The site on this transcriptional regulator from Mangrovibacter posed a problem of mixed chemistry. Its largely helical surface set small hydrophobic patches among glutamines, arginines and acidic residues, so a binder had to cover the nonpolar parts while accommodating the polar groups beside them. All structures and binding changes described here were computational predictions, not experimental observations.

The target sequence was: MSHQDIIQTLVEWIDEHIDQPLNIDVVAQKSGYSKWYLQRMFRGVMHQTLGDYIRQRRLAMAAEALRTTERPIFDIAMDYGYVSQQTFSRIFRRQFDRTPTDYRLQA

The starting nanobody was: QVKLEESGGGLVQAGGSLRLSCAASGRTFSIYTMGWFRQTPGKERELVAAIDWTGTRTHYADSVKGRFTISRDNAKSTVYLQMNSLKPEDTAVYYCAASVSMRRPDYWGPGTQVTVSS

Folding the sequences together gives this model.
Amino acid sequence: MSHQDIIQTLVEWIDEHIDQPLNIDVVAQKSGYSKWYLQRMFRGVMHQTLGDYIRQRRLAMAAEALRTTERPIFDIAMDYGYVSQQTFSRIFRRQFDRTPTDYRLQA
Amino acid sequence: QVKLEESGGGLVQAGGSLRLSCAASGRTFSIYTMGWFRQTPGKERELVAAIDWTGTRTHYADSVKGRFTISRDNAKSTVYLQMNSLKPEDTAVYYCAASVSMRRPDYWGPGTQVTVSS
């Protein structure tokens, strides 16, 4: 089984579980590989670290929730693993050039 | 912020091929679904093709299926549209777009003209 096949399967699993407690230890346990080897394979196939991927997918899902639900921004931030709404808002602005509130209200 | 810049447009005879590229700069390319839209004067932009952040899930407008192929290279922060068997009705300005979902792009490129002559 190629590294591409292994990582693609893992990415699909991560995406299905992105709304749950998910960190490098959990993913490594699922994969059956050491954290170091998993990161090497993941970087080779995905051109980013596993942690970066999870963080980015959670941010994308939070952005989608802002536009597709009326849930409080605080609840969205907590659901996707941010330690505070303040931290979420800072990271969100850096990625999307808008506050979570503005993003929600703009087309 | 993300800046998108298309290239590869131009004039081509019907039946010919072009490859469009869209280079992304700025914050993380790999968070986005990438898409190509096109627009003719007096009409709304229409989705031509889209590819998700993994590069494995694609969507095509019916009018281009089998002729166009979208791909992406996350290491180079670039998305491509290979356009084969071009027809005069493919003439349009082609726009690259980045979105967390295919429905509401977050960023647009300035567009590149594709003109297909008979």

Residues are numbered sequentially along each chain, not by an antibody scheme. At the start, the binder's CDR1 lay against target Gln56, Leu59, Ala60, Gln95 and Phe96. CDR2 reached target Gln8, Tyr53 and Arg57, while CDR3 met target Ala60, Arg67, the stretch from Gln95 to Arg98, and Tyr103. Each design was compared with the parent sequence, meaning the best one up to that point.

I31L+T56F was predicted to be favorable against the target. In CDR2, Thr56 had rested against target Gln8, and the larger Phe56 also reached Met46, whose flexible, nonpolar side chain suits an aromatic ring. In CDR1, Leu31 kept Ile31's contacts with target Gln56, Ala60 and Gln95, adding Phe96 but losing Leu59 and a backbone hydrogen bond to Arg57. Better hydrophobic coverage was a plausible cause, though neither mutation could take sole credit. Both entered the parent sequence.

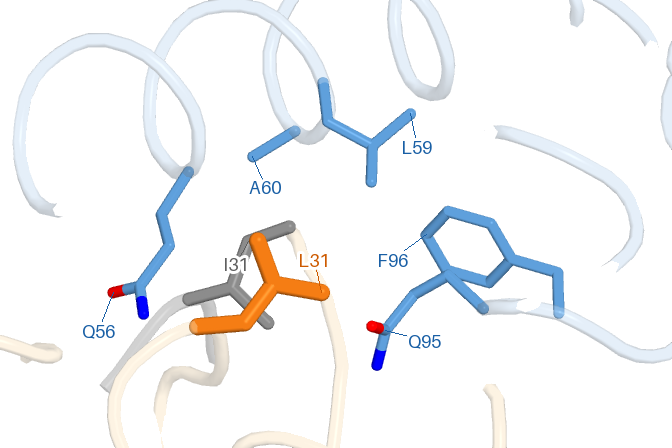
I31L is shown with target Gln56, Leu59, Ala60, Gln95 and Phe96, with the old side chain gray, the new one orange and target residues blue. Each close-up shows one of several predicted models, with close polar atoms joined by dashes; some don't hold up in repeat predictions, and the text doesn't count them.

S30T+V100Q was computed to be strongly affinity-reducing and was dropped. Thr30 in CDR1 preserved the serine's hydrogen bond to target Gln56. Gln100 in CDR3 met target Ala60 and Phe96 as valine had, but brought a longer, polar side chain to a nonpolar patch, a likely liability. Binder Arg27 also lost contacts with target Arg94 and Gln95.

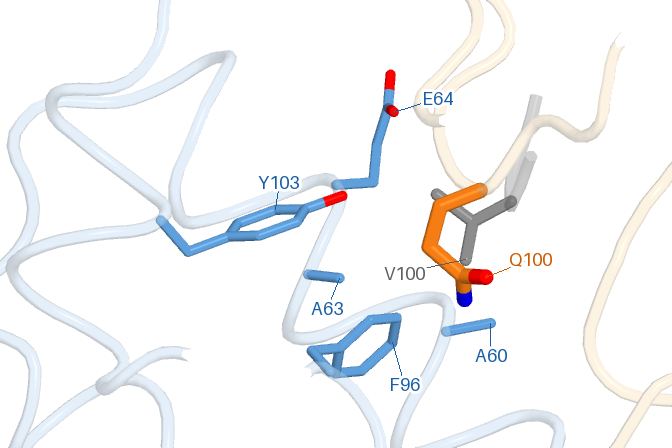
V100Q is shown with target Ala60, Ala63, Glu64, Phe96 and Tyr103.

Introduced into this binder, T28D was a predicted improvement. Thr28 in CDR1 had touched target Gln56 and hydrogen-bonded to Gln95. Asp28 instead hydrogen-bonded to Gln56 and formed a salt bridge with target Arg55, while binder Ser30 gained a hydrogen bond to target Gln48. The carboxylate appeared to exploit a positive charge that threonine had left unused, and it was carried forward.

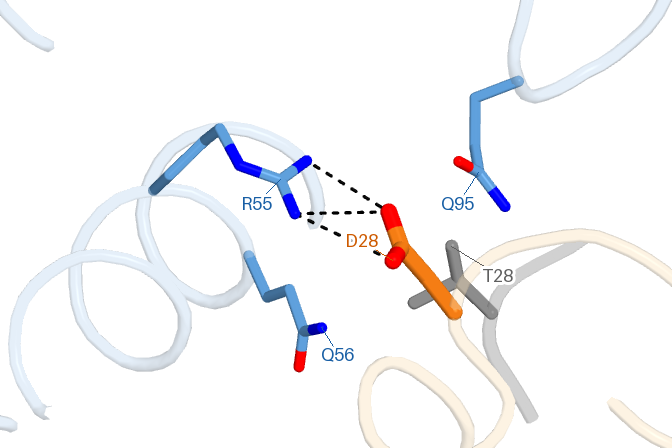
T28D is shown with target Arg55, Gln56 and Gln95.

With R27S, modelled binding suffered badly, and the parent sequence stood. Arg27 in CDR1 had lain against target Arg94 despite their like charges, and its backbone had hydrogen-bonded to Gln95. Ser27 only grazed Gln95, and binder Asp28 and Ser30 lost their hydrogen bonds to target Gln56 and Gln48, respectively. The long side chain seemed to seat the loop, a benefit outweighing any repulsion.

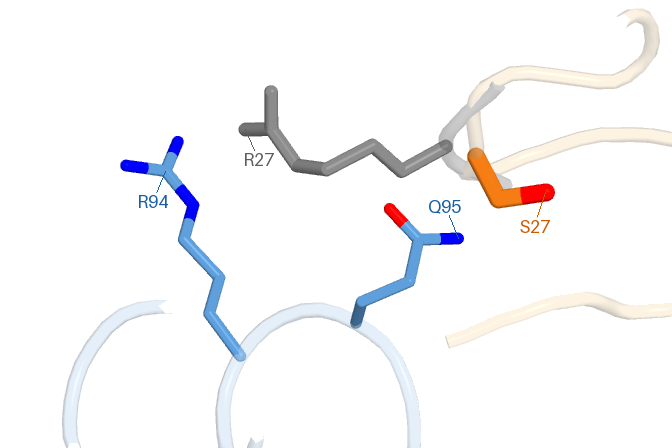
R27S is shown with target Arg94 and Gln95.

T54S+S99G+R103K had essentially no predicted effect and was not kept. Removing the threonine methyl at CDR2 position 54 left only glancing contact with target Met46 and Val11. In CDR3, Ser99 and Arg103 had merely brushed target Arg67, and their replacements made no lasting contact. These side chains apparently contributed little, although offsetting effects were possible.

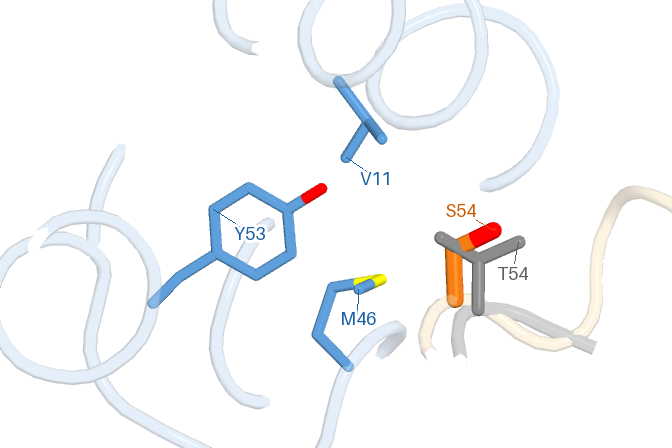
T54S is shown with target Val11, Met46 and Tyr53.

S99I was modelled as sharply affinity-reducing and was discarded. Ser99 had scarcely reached target Arg67, and Ile99 found no stable partner, so direct contacts did not explain the loss. Elsewhere, binder Tyr32 and Asp106 lost contact with target Phe96, while Leu31 shifted from target Leu59 to Phe96. Since glycine had been tolerated, the bulky, branched side chain may have disturbed the arrangement of the loops.

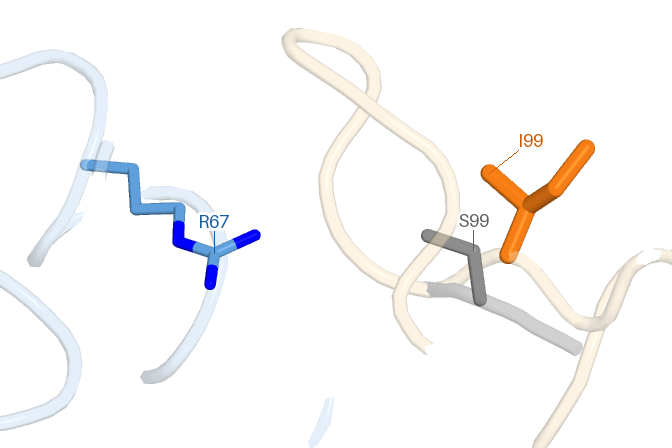
S99I is shown with target Arg67.

L31F+T54G+S101N was a large predicted setback and was not retained. Phe31 kept the leucine's contacts and added target Phe96, while Asn101 in CDR3 turned a faint contact with target Glu64 into a hydrogen bond. However, Gly54 largely withdrew from target Met46, and binder Asp28 lost its bonds to target Arg55 and Gln56. The larger ring may have displaced CDR1, but the cause was not isolated.

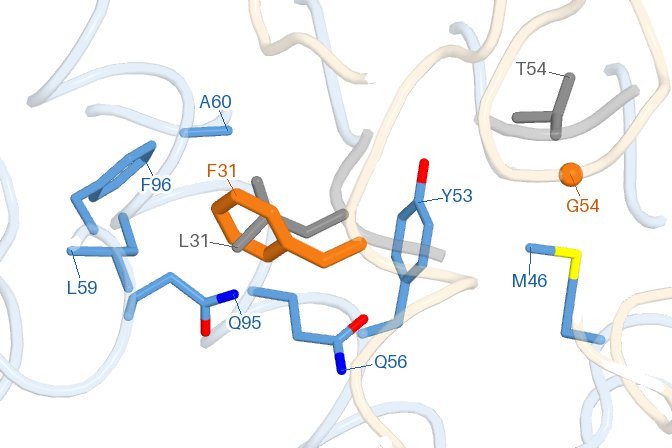
L31F+T54G is shown with target Met46, Tyr53, Gln56, Leu59, Ala60, Gln95 and Phe96.

For D52N+S99G+R104I, computed binding improved. Arg104 in CDR3 had sat near the like charges of target Arg67 and Arg98. Ile104 gave up a hydrogen bond to the target Gln106 backbone, but kept its own backbone bond to Arg67 and settled against target Ala107. Neither Asn52 in CDR2 nor Gly99 held a target contact, and binder Arg57 switched its salt bridge from target Asp15 to Glu12. Relief of repulsion was a reasonable explanation, though the mutations were not separated. All three joined the parent sequence.

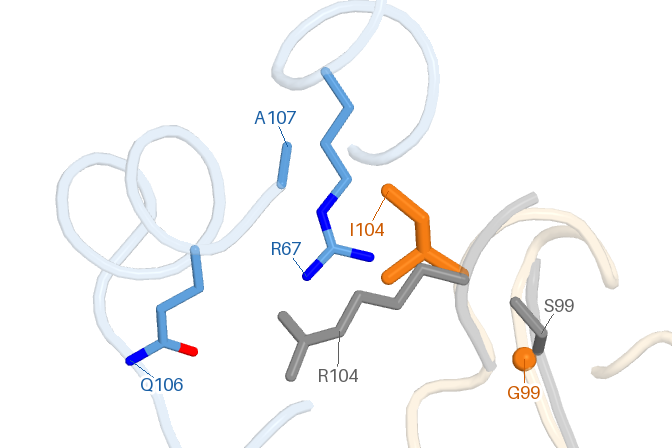
R104I+S99G is shown with target Arg67, Gln106 and Ala107.

D28T+F56S was predicted to be unfavorable and was set aside. Thr28 exchanged the salt bridge with target Arg55 and the hydrogen bond to Gln56 for a bond to Gln95, undoing an earlier gain. Phe56 had covered target Gln8, Val11 and Met46, whereas little Ser56 hardly reached Gln8. Both losses could have contributed.

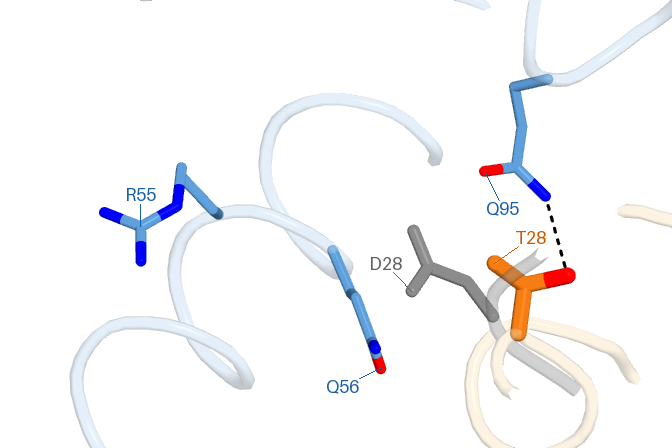
D28T is shown with target Arg55, Gln56 and Gln95.

S30G was computed to be affinity-neutral, leaving the parent sequence in place. Ser30 had hydrogen-bonded to target Gln48 and Gln56, while glycine only skimmed Gln56. Those bonds seemed to be worth little, perhaps because water could satisfy the same groups. This also made V100Q the likelier cause of the loss with S30T+V100Q.

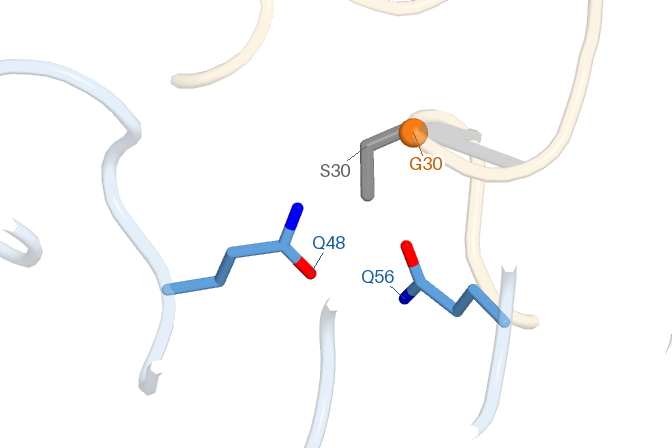
S30G is shown with target Gln48 and Gln56.

R27F+L31I+Y107I was a severe setback for predicted binding and was rejected. The binder could not be placed reliably, so the new contacts were unknown. The design removed Arg27's side chain from beside target Arg94 and changed the shape of the residue over target Leu59 and Ala60. It also replaced CDR3 Tyr107, which had hydrogen-bonded to target Asp97 and the backbone of Gln95 and Phe96. Isoleucine has no side-chain group for such bonds, but blame could not be apportioned.

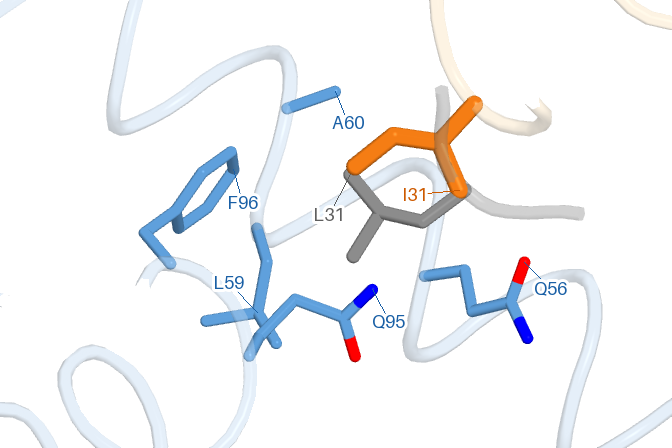
L31I is shown with target Gln56, Leu59, Ala60, Gln95 and Phe96.

With S30R+W53T+F56S, expected binding fell steeply, and the parent sequence remained. No dependable binding geometry emerged. Trp53 in CDR2 had lain against target Tyr53 and Arg57 and hydrogen-bonded to the tyrosine. Shrinking both it and Phe56 probably stripped away much of that loop's contact surface, while Arg30 added bulk and charge where serine had met target Gln48 and Gln56.

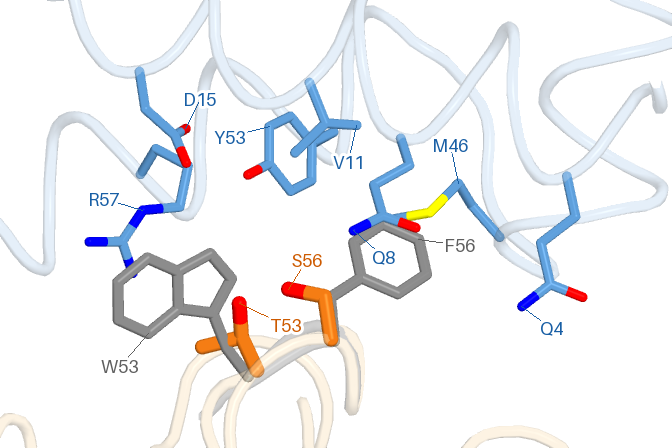
F56S+W53T, laid onto the earlier design's pose, is shown with target Gln4, Gln8, Val11, Asp15, Met46, Tyr53 and Arg57.

I104L had no appreciable predicted effect and was not adopted. Leucine reproduced both the backbone hydrogen bond to target Arg67 and the contact with Ala107. The position appeared indifferent to the branching of an aliphatic side chain.

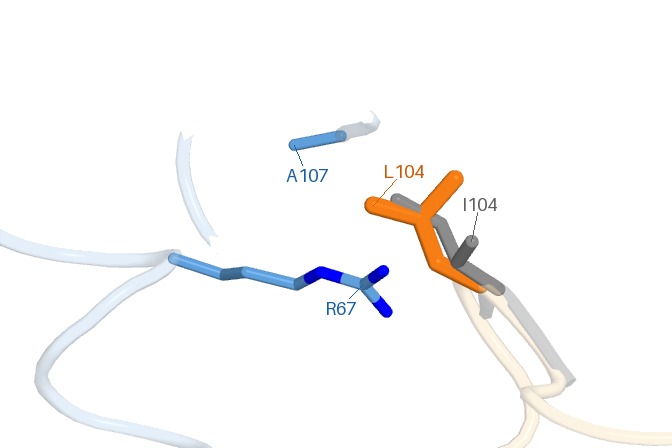
I104L is shown with target Arg67 and Ala107.

F56S+I104R was modelled as heavily affinity-reducing and was dropped. Ser56 again abandoned target Val11 and Met46. Arg104 kept the backbone hydrogen bond but left target Ala107 and put its charge beside target Arg67. The loss exceeded that of D28T+F56S, consistent with a penalty for arginine here, though its share was not isolated.

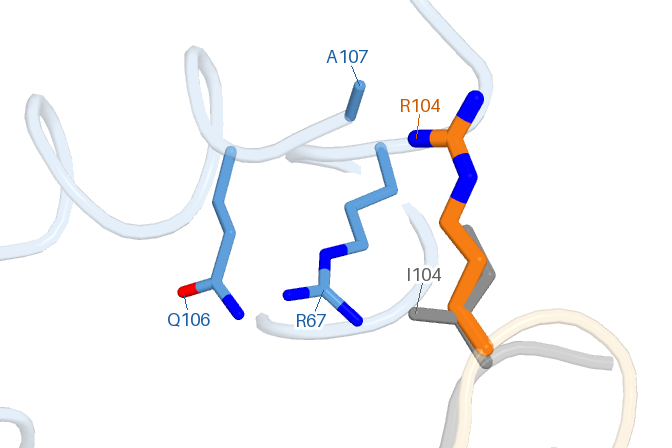
I104R is shown with target Arg67, Gln106 and Ala107.

S30T+F56W+V100T was a neutral change for predicted binding and was not carried forward. Trp56 covered target Gln8, Val11 and Met46 just as phenylalanine had, and Thr30 bonded to target Gln56 but not Gln48. Thr100 kept valine's contacts with target Ala60, Glu64 and Phe96 and added a hydrogen bond to Glu64. Threonine closely matches valine in shape, suggesting that glutamine's earlier trouble involved length or shape more than polarity alone.

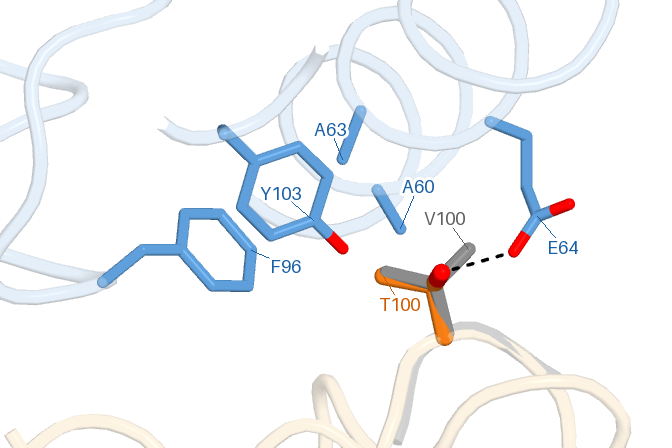
V100T is shown with target Ala60, Ala63, Glu64, Phe96 and Tyr103.

For R57N, computed binding was essentially unaffected, and the parent sequence was kept. Binder Arg57 in CDR2 had formed a salt bridge with target Glu12, whereas asparagine made no persistent contact. That bridge had come and gone among designs, so it was probably a loose pairing of little net value.

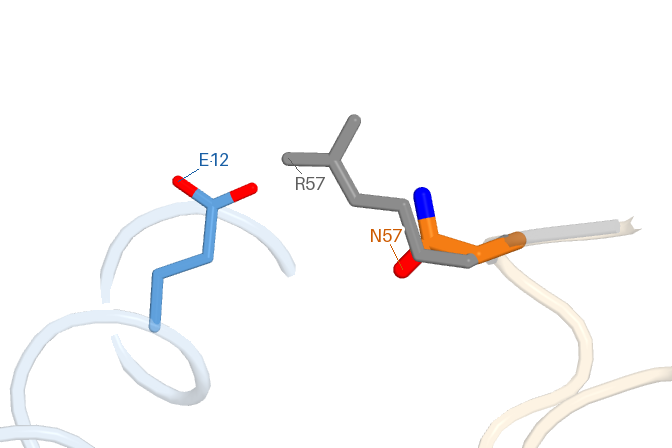
R57N is shown with target Glu12.

W53Y+D106K was predicted to be highly unfavorable and was discarded, with no trustworthy placement of the binder. Asp106 in CDR3 had formed salt bridges with target Arg67 and Arg98, hydrogen-bonded to Tyr103 and touched Phe96. Lysine reversed the charge in that basic setting, a likely source of repulsion. The smaller ring at binder position 53 may also have covered target Tyr53 and Arg57 less well.

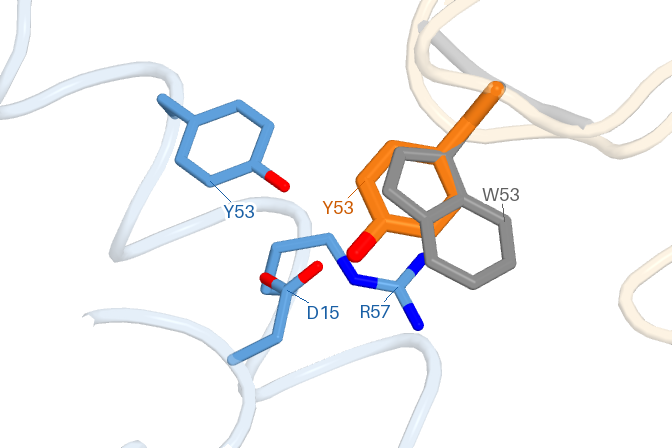
W53Y, laid onto the earlier design's pose, is shown with target Asp15, Tyr53 and Arg57.

The best design overall carried T28D+I31L+D52N+T56F+S99G+R104I. It was predicted to bind far better than the starting nanobody, with a confidently modelled interface.

Its sequence was: QVKLEESGGGLVQAGGSLRLSCAASGRDFSLYTMGWFRQTPGKERELVAAINWTGFRTHYADSVKGRFTISRDNAKSTVYLQMNSLKPEDTAVYYCAAGVSMRIPDYWGPGTQVTVSS

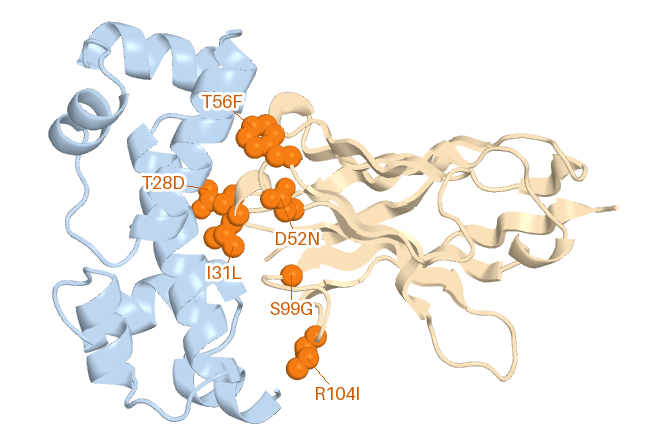
The final complex is shown with the target pale blue, the binder pale orange and the side chains that differ from the start as orange spheres.

The predictions favored acidic binder residues facing the target's arginines, with Asp28 at Arg55 and Asp106 between Arg67 and Arg98. They favored nonpolar coverage alongside: leucine at binder position 31 over target Leu59 and Ala60, phenylalanine or tryptophan at 56 over Val11 and Met46, and isoleucine or leucine at 104 against Ala107. Compact valine or threonine suited position 100, beside target Ala60 and Phe96. Binder Arg27 was worth keeping despite its like-charged neighbor. So, provisionally, were Trp53 and Tyr107, which, like Asp106, were changed only in combinations.

The predictions argued against shortening binder residue 27 to serine or putting a bulky residue at 99. With less certainty, they disfavored glutamine at 100, serine at 56 and positive charge at 104 or 106. The binder's Ser30 hydrogen bonds and Arg57 salt bridge appeared dispensable, so a polar contact deserved protection mainly where removing it lowered predicted binding.